# Nanobody design against MazF

The target was the mRNA interferase MazF from the Rhizobium/Agrobacterium group.

Target sequence: MKRGDVVTVILSSDLGKPRPAVVVQTDSMTESQLRTLLVCPITSFSSGPSIFRVPVEPTSTNGLKLQSEVMVDKISPASRQRIGDVIGTFDDVTMRRVERSMALALGFAG

Starting nanobody, numbered sequentially along the chain: QVQLQESGGGLVQAGGSLRLSCAASGYTSSNPPMGWYRQAPGKEREFVAAIYSESDTNYADSVKGRFTISRDNAKNTVYLQMNSLKPEDTAVYYCAARVSGANSDLYWGQGTQVTVSS

Modelled complex:
Amino acid sequence: MKRGDVVTVILSSDLGKPRPAVVVQTDSMTESQLRTLLVCPITSFSSGPSIFRVPVEPTSTNGLKLQSEVMVDKISPASRQRIGDVIGTFDDVTMRRVERSMALALGFAG
Amino acid sequence: QVQLQESGGGLVQAGGSLRLSCAASGYTSSNPPMGWYRQAPGKEREFVAAIYSESDTNYADSVKGRFTISRDNAKNTVYLQMNSLKPEDTAVYYCAARVSGANSDLYWGQGTQVTVSS
């Protein structure tokens, strides 16, 4: 797994259906002894415009089936065992948009 | 073929303890997320506890502090230690596993009855 990979993750408190998410942590954290990965959930359900949500079109390379948005406002740790399959990866343009949104959410951009 | 077999259910007086076991087989990935659900007569099946790893467990509020989920990976078995049992814990308890794959299906055991008498 690498930064920018789209994975399936169980994010619920029960054994709910795995949902798509993007890995947002640096690869050295993924290669570490840490038991969790930082992910942002991806939803096909729009809540309206937000700078903390990044719209994403489905492509053959990202593994998404529907027009979606990355929920930067829902960044969370997920244990490695919650992560199922790698279904695709985001391109550099998409990842820069996610990074910009994360910088805003975390207060780095002002 | 994924198979889950529960055991350890029975009749117990309120305040007592039981330990449920779920033996799992038929999957190739190590340590899939597993857990317990229960269904009382006339009610919908409800979540009880889940284990994703030794350090990642969750419990329904109604059982926190009384129930403990654990796993023995060498035996492919998940346990539910139920302490301080109450009559409202009476239900059929089902083991469940979320096995990775194209369908990401939730697999169920046949259930084991737990009856807590007042």

All structures and changes in binding described here were predicted by computer, and none was measured in an experiment.

## The CDR3 and CDR2 loops

The first mutant, A97L/S100D, altered the binder's CDR3, where Ala97 had no steady target contact and Ser100 only grazed the target's Gly84 and Asp85. It ranked far worse than the starting design, which remained the running best, and no reliable pose emerged. A carboxylate near the target's Asp85 may have been repelled, or the larger leucine may have disturbed the loop's base.

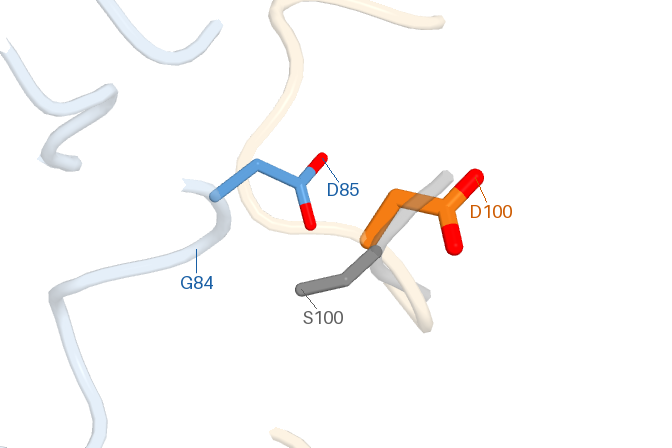
S100D overlaid on the earlier pose near target Gly84 and Asp85, with the old side chain gray, the new one orange and target residues blue. Dashes in these pictures mark polar contacts in a single prediction; the description keeps to bonds found in a majority of the models.

In N58S/R98L, the binder's Asn58 in CDR2 had rested against target Ser13. Its Arg98 in CDR3 had packed against target Ile10 and Pro18 while hydrogen bonding to the backbone of Leu15 and Gly16. Predicted affinity fell sharply, and the complex could not be modelled with confidence. Leucine's side chain cannot donate hydrogen bonds, a plausible cause, although the change at 58 may have contributed.

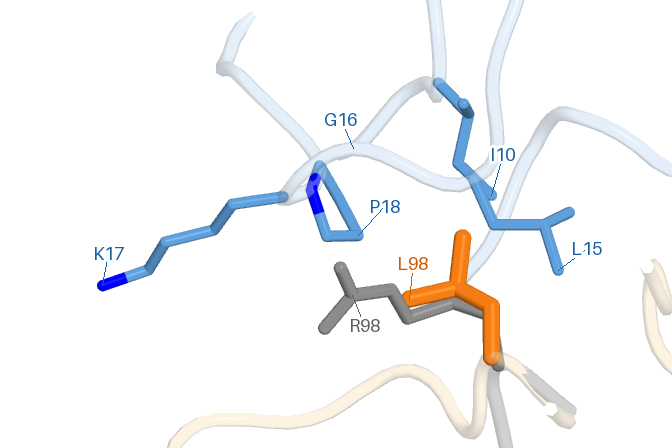
R98L overlaid on the earlier pose, with target Ile10 and Leu15 to Pro18.

D56L/G101N replaced the binder's Asp56, which packed against and hydrogen bonded to target Ser79 and formed a salt bridge with Arg82, and its Gly101, which brushed target Asp85. The calculation strongly disfavored the pair and gave no dependable pose. Leucine offers neither a charge nor a hydrogen bond partner, so this polar patch probably went unsatisfied, though the two changes were not separated.

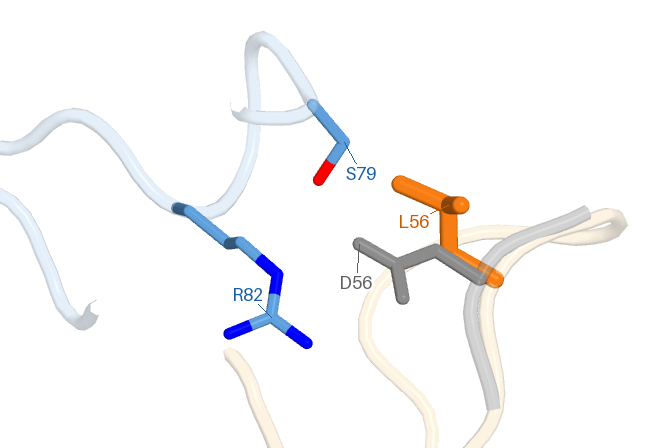
D56L overlaid on the earlier pose, with target Ser79 and Arg82.

The single change R98K kept a positive charge where the binder's arginine had bonded to the backbone of target Leu15 and Gly16. This mutant was predicted to bind far worse, and its placement on the target was uncertain. Charge alone was evidently insufficient. Arginine's flat guanidinium group can donate hydrogen bonds to neighboring carbonyls at once, a geometry that the shorter lysine presumably could not match.

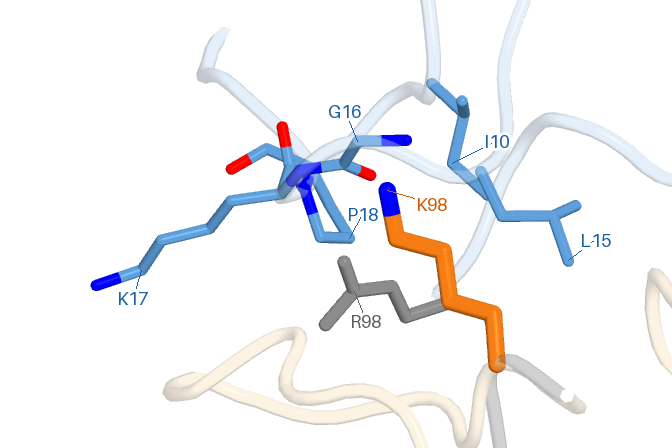
R98K overlaid on the earlier pose, with target Ile10 and Leu15 to Pro18.

N58A trimmed the binder side chain that lay against target Ser13. Predicted affinity was lower. Ala58 still touched Ser13, but elsewhere the binder's Pro33 lost its packing on target Ile10. The asparagine may have helped to seat the binder, though the local contacts did not explain the decline.

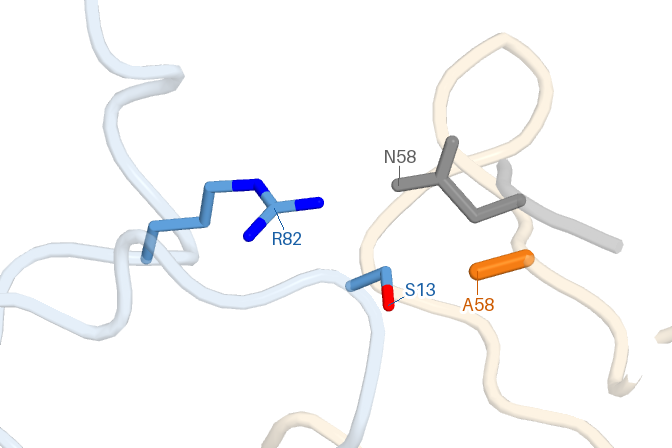
N58A, with target Ser13 and Arg82.

## Around the target's Ile10 and Leu15

G35Y/S53D changed two binder residues with only glancing contacts, Gly35 in CDR1 with target Leu15 and Ser53 in CDR2 with target Gln81. The mutant ranked far worse and had no trustworthy pose. The binder's Tyr37, Ala50, Tyr52 and Leu106 had all packed around Leu15, so a ring at 35 may have filled space that this leucine needed. The aspartate's share was unknown.

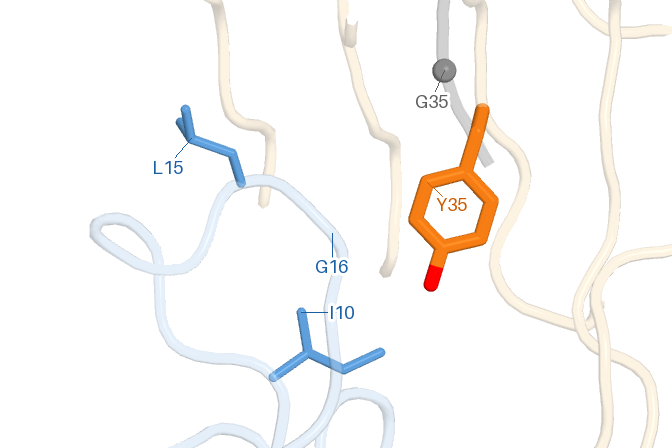
G35Y, with target Ile10, Leu15 and Gly16.

N58I/R98I put branched hydrocarbon in place of the binder's Asn58, beside target Ser13, and Arg98, the partner of the target backbone at Leu15 and Gly16. Predicted affinity dropped steeply, with no well-defined complex. Isoleucine could not supply the arginine's hydrogen bonds, and hydrophobic bulk seemed a poor substitute, although position 58 again complicated the reading.

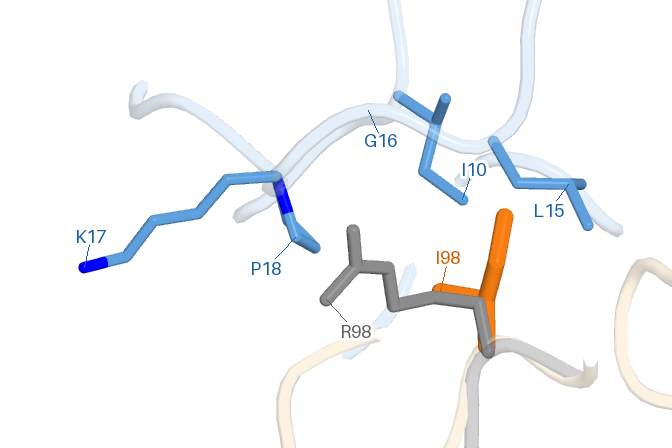
R98I overlaid on the earlier pose, with target Ile10 and Leu15 to Pro18.

In P33W/S53T, the binder's Pro33 had packed against target Ile10, and its Ser53 had skimmed target Gln81. The pair was heavily disfavored by the calculation, which found no convincing arrangement. Tryptophan was the more drastic change, as it both removed proline's backbone constraint and added a large ring, but the threonine could not be cleared of a role.

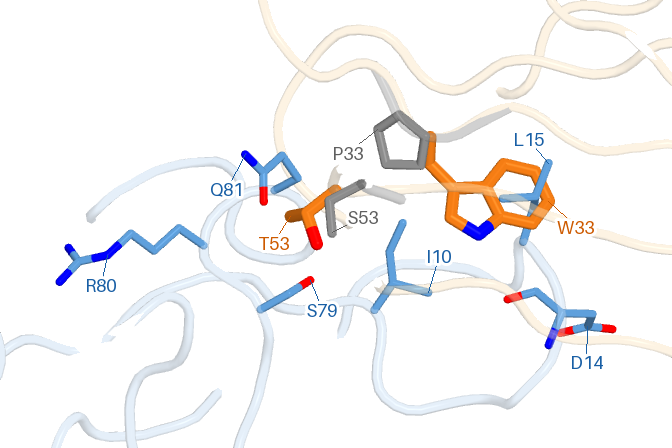
P33W/S53T overlaid on the earlier pose, with target residues including Ile10, Leu15 and Gln81.

G35E/Y52E placed two acids on the binder. Gly35 had just reached target Leu15, while Tyr52 had packed against target Ile10, Leu15 and Arg82 and hydrogen bonded to the backbone of Asp14. The mutant was predicted to bind much worse, and no pose was credible. Burying carboxylates against aliphatic side chains is costly, and losing the aromatic ring likely added to the penalty.

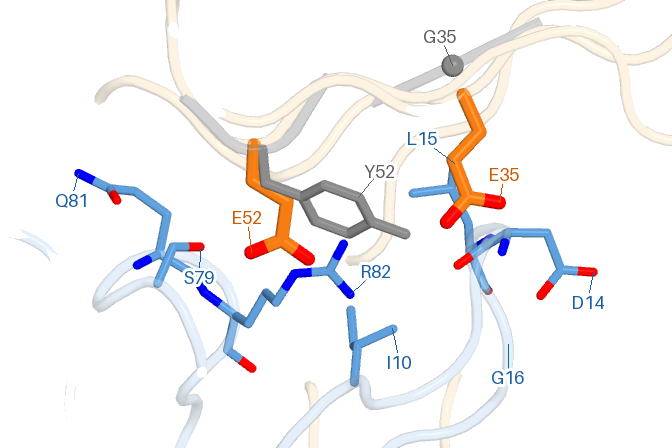
G35E/Y52E overlaid on the earlier pose, with target residues including Ile10, Asp14, Leu15 and Arg82.

## Between the target's Ile10 and Gly84

S100R lengthened the binder residue that had lightly touched target Gly84 and Asp85. Predicted affinity rose, and this mutant became the running best. Arg100 made only faint contact with target Ile83 and Gly84, while the binder's Tyr52 gained packing on Gln81 and its Pro33 lost packing on Ile10. A positive charge near the target's Asp85 may have helped, but no salt bridge appeared, and the contacts gave little explanation.

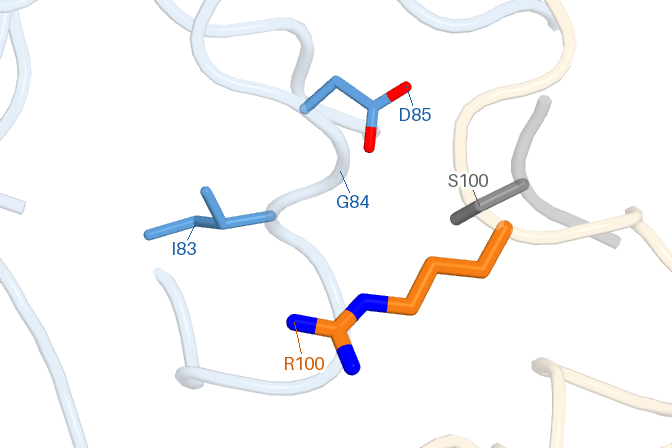
S100R, with target Ile83, Gly84 and Asp85.

Y52F/G101Q/S104W was built on that design. The binder's Tyr52 had packed against target Ile10, Leu15, Gln81 and Arg82 and bonded to the Asp14 backbone. Gly101 had grazed target Asp85, and Ser104 by then had no steady contact. The mutant ranked better, and all three changes were carried forward.

Phe52 kept the packing on Ile10, Leu15 and Arg82 but lost the Gln81 contact and the hydrogen bond. Gln101 made no lasting contact. Trp104 hydrogen bonded to target Thr8 and lay against Ile10, Pro18, Ile83 and Gly84, while the binder's Arg98 gave up Pro18. An indole suits a nonpolar patch with a hydroxyl at its edge, making Trp104 a likely contributor, though it was not tested alone.

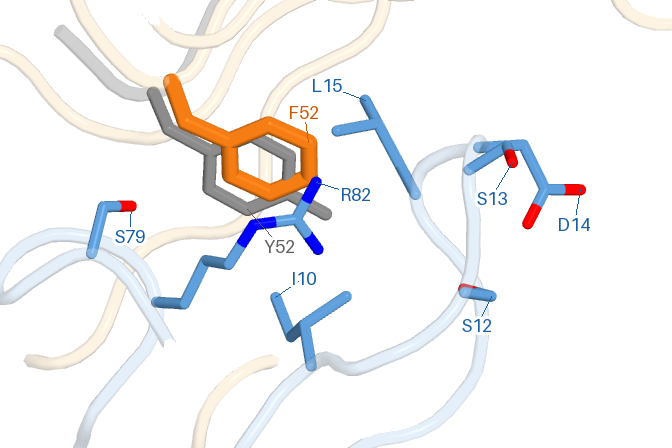
Y52F, with target residues including Ile10, Asp14, Leu15 and Arg82.

P33M/M34W enlarged two of the binder's CDR1 residues. Pro33 now lay at the margin of target Ile10, Leu15 and Gln81, and Met34 was barely in contact with Leu15. Predicted affinity fell. Met33 packed against Ile10, and Trp34 still only brushed Leu15. Elsewhere, packing was lost between binder Tyr37 and target Leu15, binder Asp56 and target Ser79, and binder Arg98 and target Ile10. The added bulk may have shifted the binder off its established contacts.

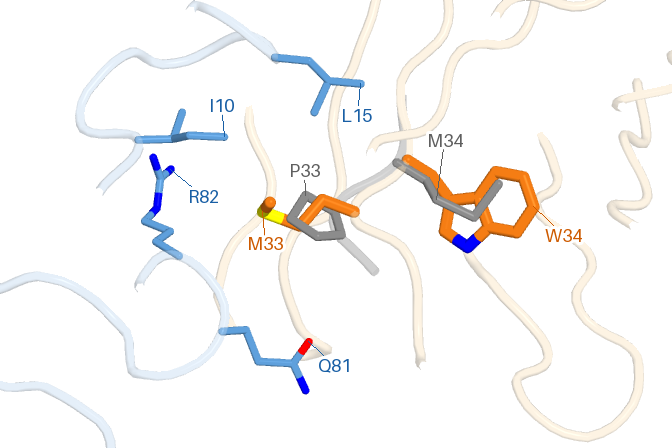
P33M/M34W, with target Ile10, Leu15, Gln81 and Arg82.

F52Y/R100S restored two of the binder's starting residues. Phe52 had packed against target Ile10, Leu15 and Arg82. Arg100, in the current running best, hydrogen bonded to the backbone of target Gln81 and Ile83 and rested on Gly84. The calculation disfavored this reversion. Tyr52 regained its bond to the Asp14 backbone, but Ser100 merely skimmed Gly84 and Asp85. Together with the earlier single change at 100, this suggested that the arginine's reach mattered more than the tyrosine's hydroxyl.

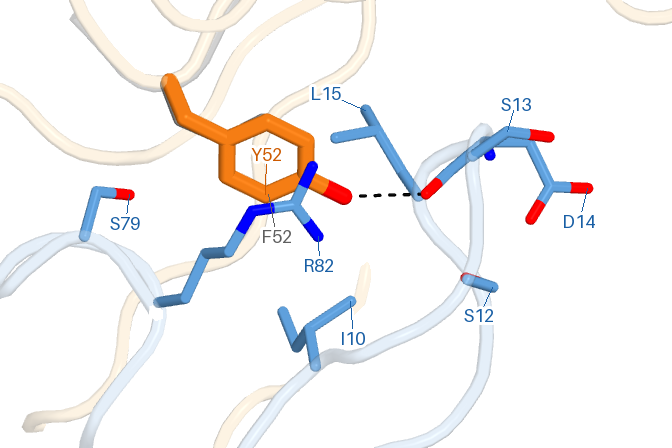
F52Y, with target residues including Ile10, Asp14, Leu15 and Arg82.

F52D/R98N shortened two central binder side chains. Phe52 had covered target Ile10, Leu15 and Arg82, and Arg98 had touched Ile10 and bonded to the backbone of Leu15 and Gly16. Predicted affinity was much lower, with no reliable docking. Aspartate, like glutamate before it, put charge against a largely nonpolar surface, and asparagine was probably too short to reach the target backbone. Either could have been responsible.

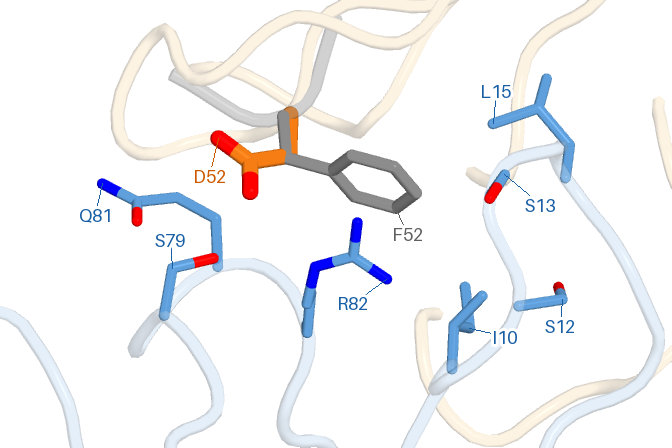
F52D overlaid on the earlier pose, with target residues including Ile10, Leu15 and Arg82.

## The rim and core of the binding face

S53N/N58S/L106D altered the binder's Ser53, which grazed target Gln81, its Asn58, which now both touched Ser13 and bonded to its backbone, and its Leu106, which packed against target Leu15. The mutant was predicted to bind worse. Asn53 packed against and hydrogen bonded to Gln81, Ser58 preserved the Ser13 interactions, and the binder's Glu54 gained a salt bridge with target Arg35. Asp106, however, made no steady contact. The new polar contacts at the rim apparently did not make up for losing hydrophobic cover on Leu15.

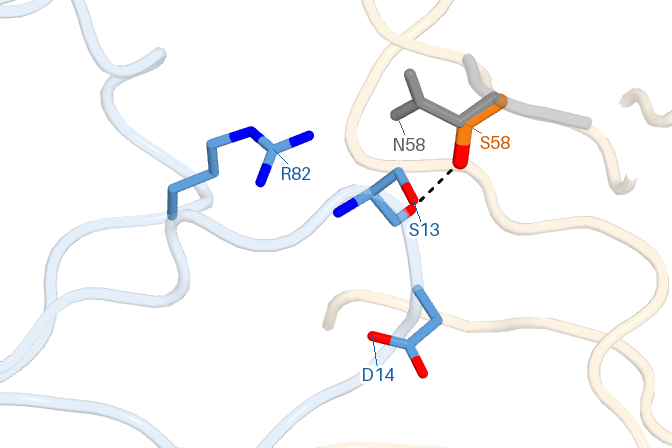
N58S, with target Ser13, Asp14 and Arg82.

T57I/D105R changed the binder's Thr57 in CDR2 and Asp105 in CDR3, neither of which held a steady target contact. It was favored by the calculation and became the running best. Neither Ile57 nor Arg105 engaged the target steadily, so contacts did not account for the gain. An indirect effect on loop shape or overall charge was possible.

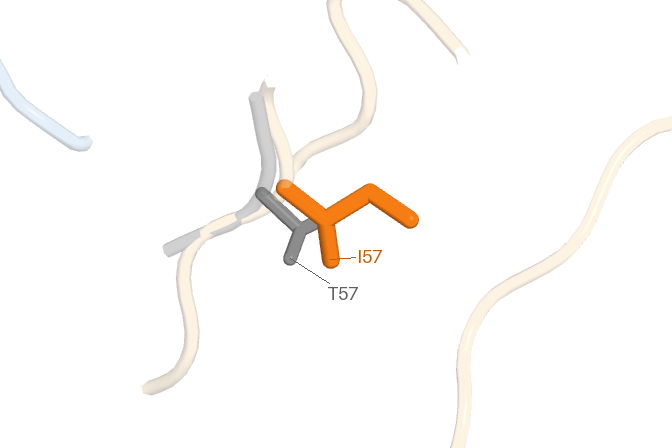
T57I, with no target residue close enough to be drawn.

G35S added a small side chain where the binder's glycine had barely met target Leu15. Predicted affinity fell a long way. Ser35 had no steady target contact, the binder's Tyr37 and Ala50 lost their packing on Leu15, and its Ser53 lost packing on Gln81. With the tyrosine and glutamate mutants, this single change suggested that the absence of a side chain at 35 left room for Leu15 to settle in.

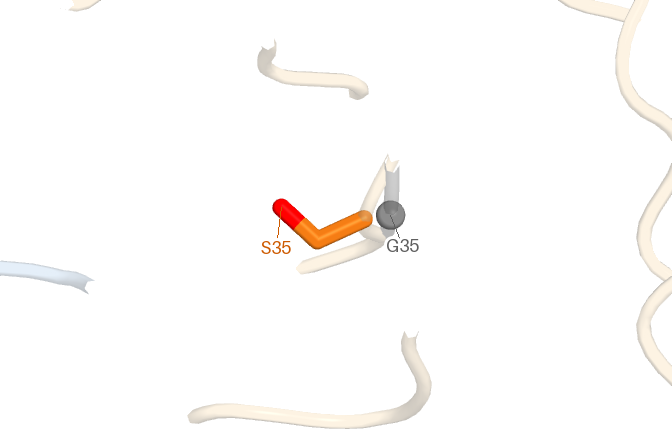
G35S with the old binder overlaid on the new pose, and no target residue close enough to be drawn.

In D56S/R98Q, the binder's Asp56 had engaged target Ser79 and Arg82, while its Arg98 had packed against Ile10 and Leu15 and bonded to the backbone of Leu15 and Gly16. The mutant ranked far worse, and its pose was unresolved. Both replacements were polar but shorter and neutral, so the salt bridge and the guanidinium's backbone bonds were presumably lost together.

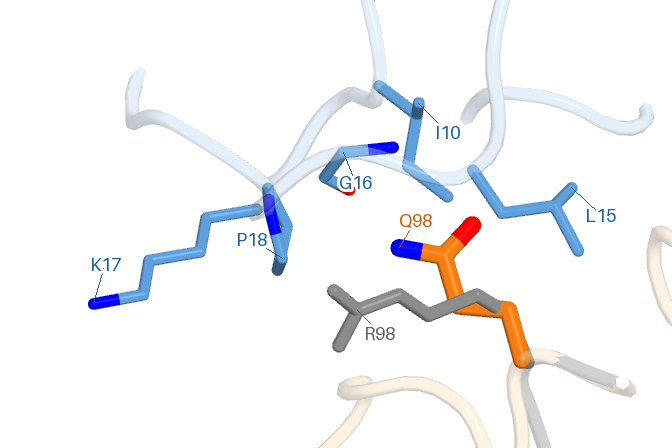
R98Q overlaid on the earlier pose, with target Ile10 and Leu15 to Pro18.

## The interface as a whole

The best design overall carried Y52F/T57I/S100R/G101Q/S104W/D105R. It ranked far better than the starting nanobody, and its interface was modelled with confidence.

Final sequence: QVQLQESGGGLVQAGGSLRLSCAASGYTSSNPPMGWYRQAPGKEREFVAAIFSESDINYADSVKGRFTISRDNAKNTVYLQMNSLKPEDTAVYYCAARVRQANWRLYWGQGTQVTVSS

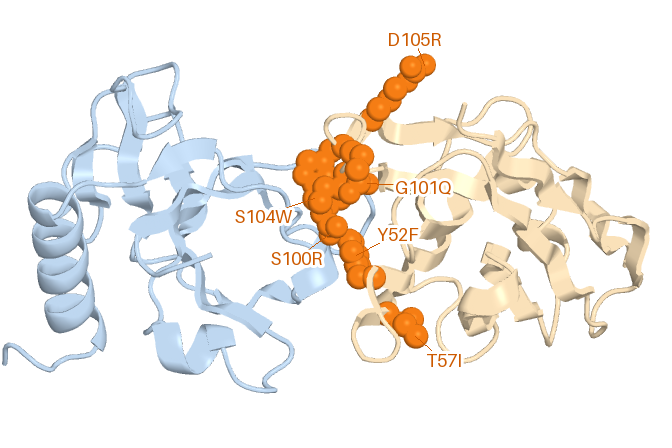
The final complex, with the target pale blue, the binder pale orange and side chains that differ from the start as orange spheres.

The predictions favored a binder that enclosed the target's Leu15 with nonpolar surfaces from Tyr37, Ala50, Phe52 and Leu106, with glycine at 35 apparently leaving room. They favored an aromatic ring at binder position 52 and, specifically, arginine at 98 for the target's Leu15 and Gly16 backbone. Around this core, the best design used Asp56 against target Ser79 and Arg82, Asn58 against Ser13, Arg100 for the Gln81 and Ile83 backbone, and Trp104 across Thr8 and the patch around Ile10 and Pro18.

The calculation disfavored every mutant that replaced the binder's Arg98, even with lysine, or gave position 35 a side chain. Mutants that removed Asp56, enlarged Pro33 or placed acids near the target's Leu15 also ranked worse, although those changes were only tested in combination.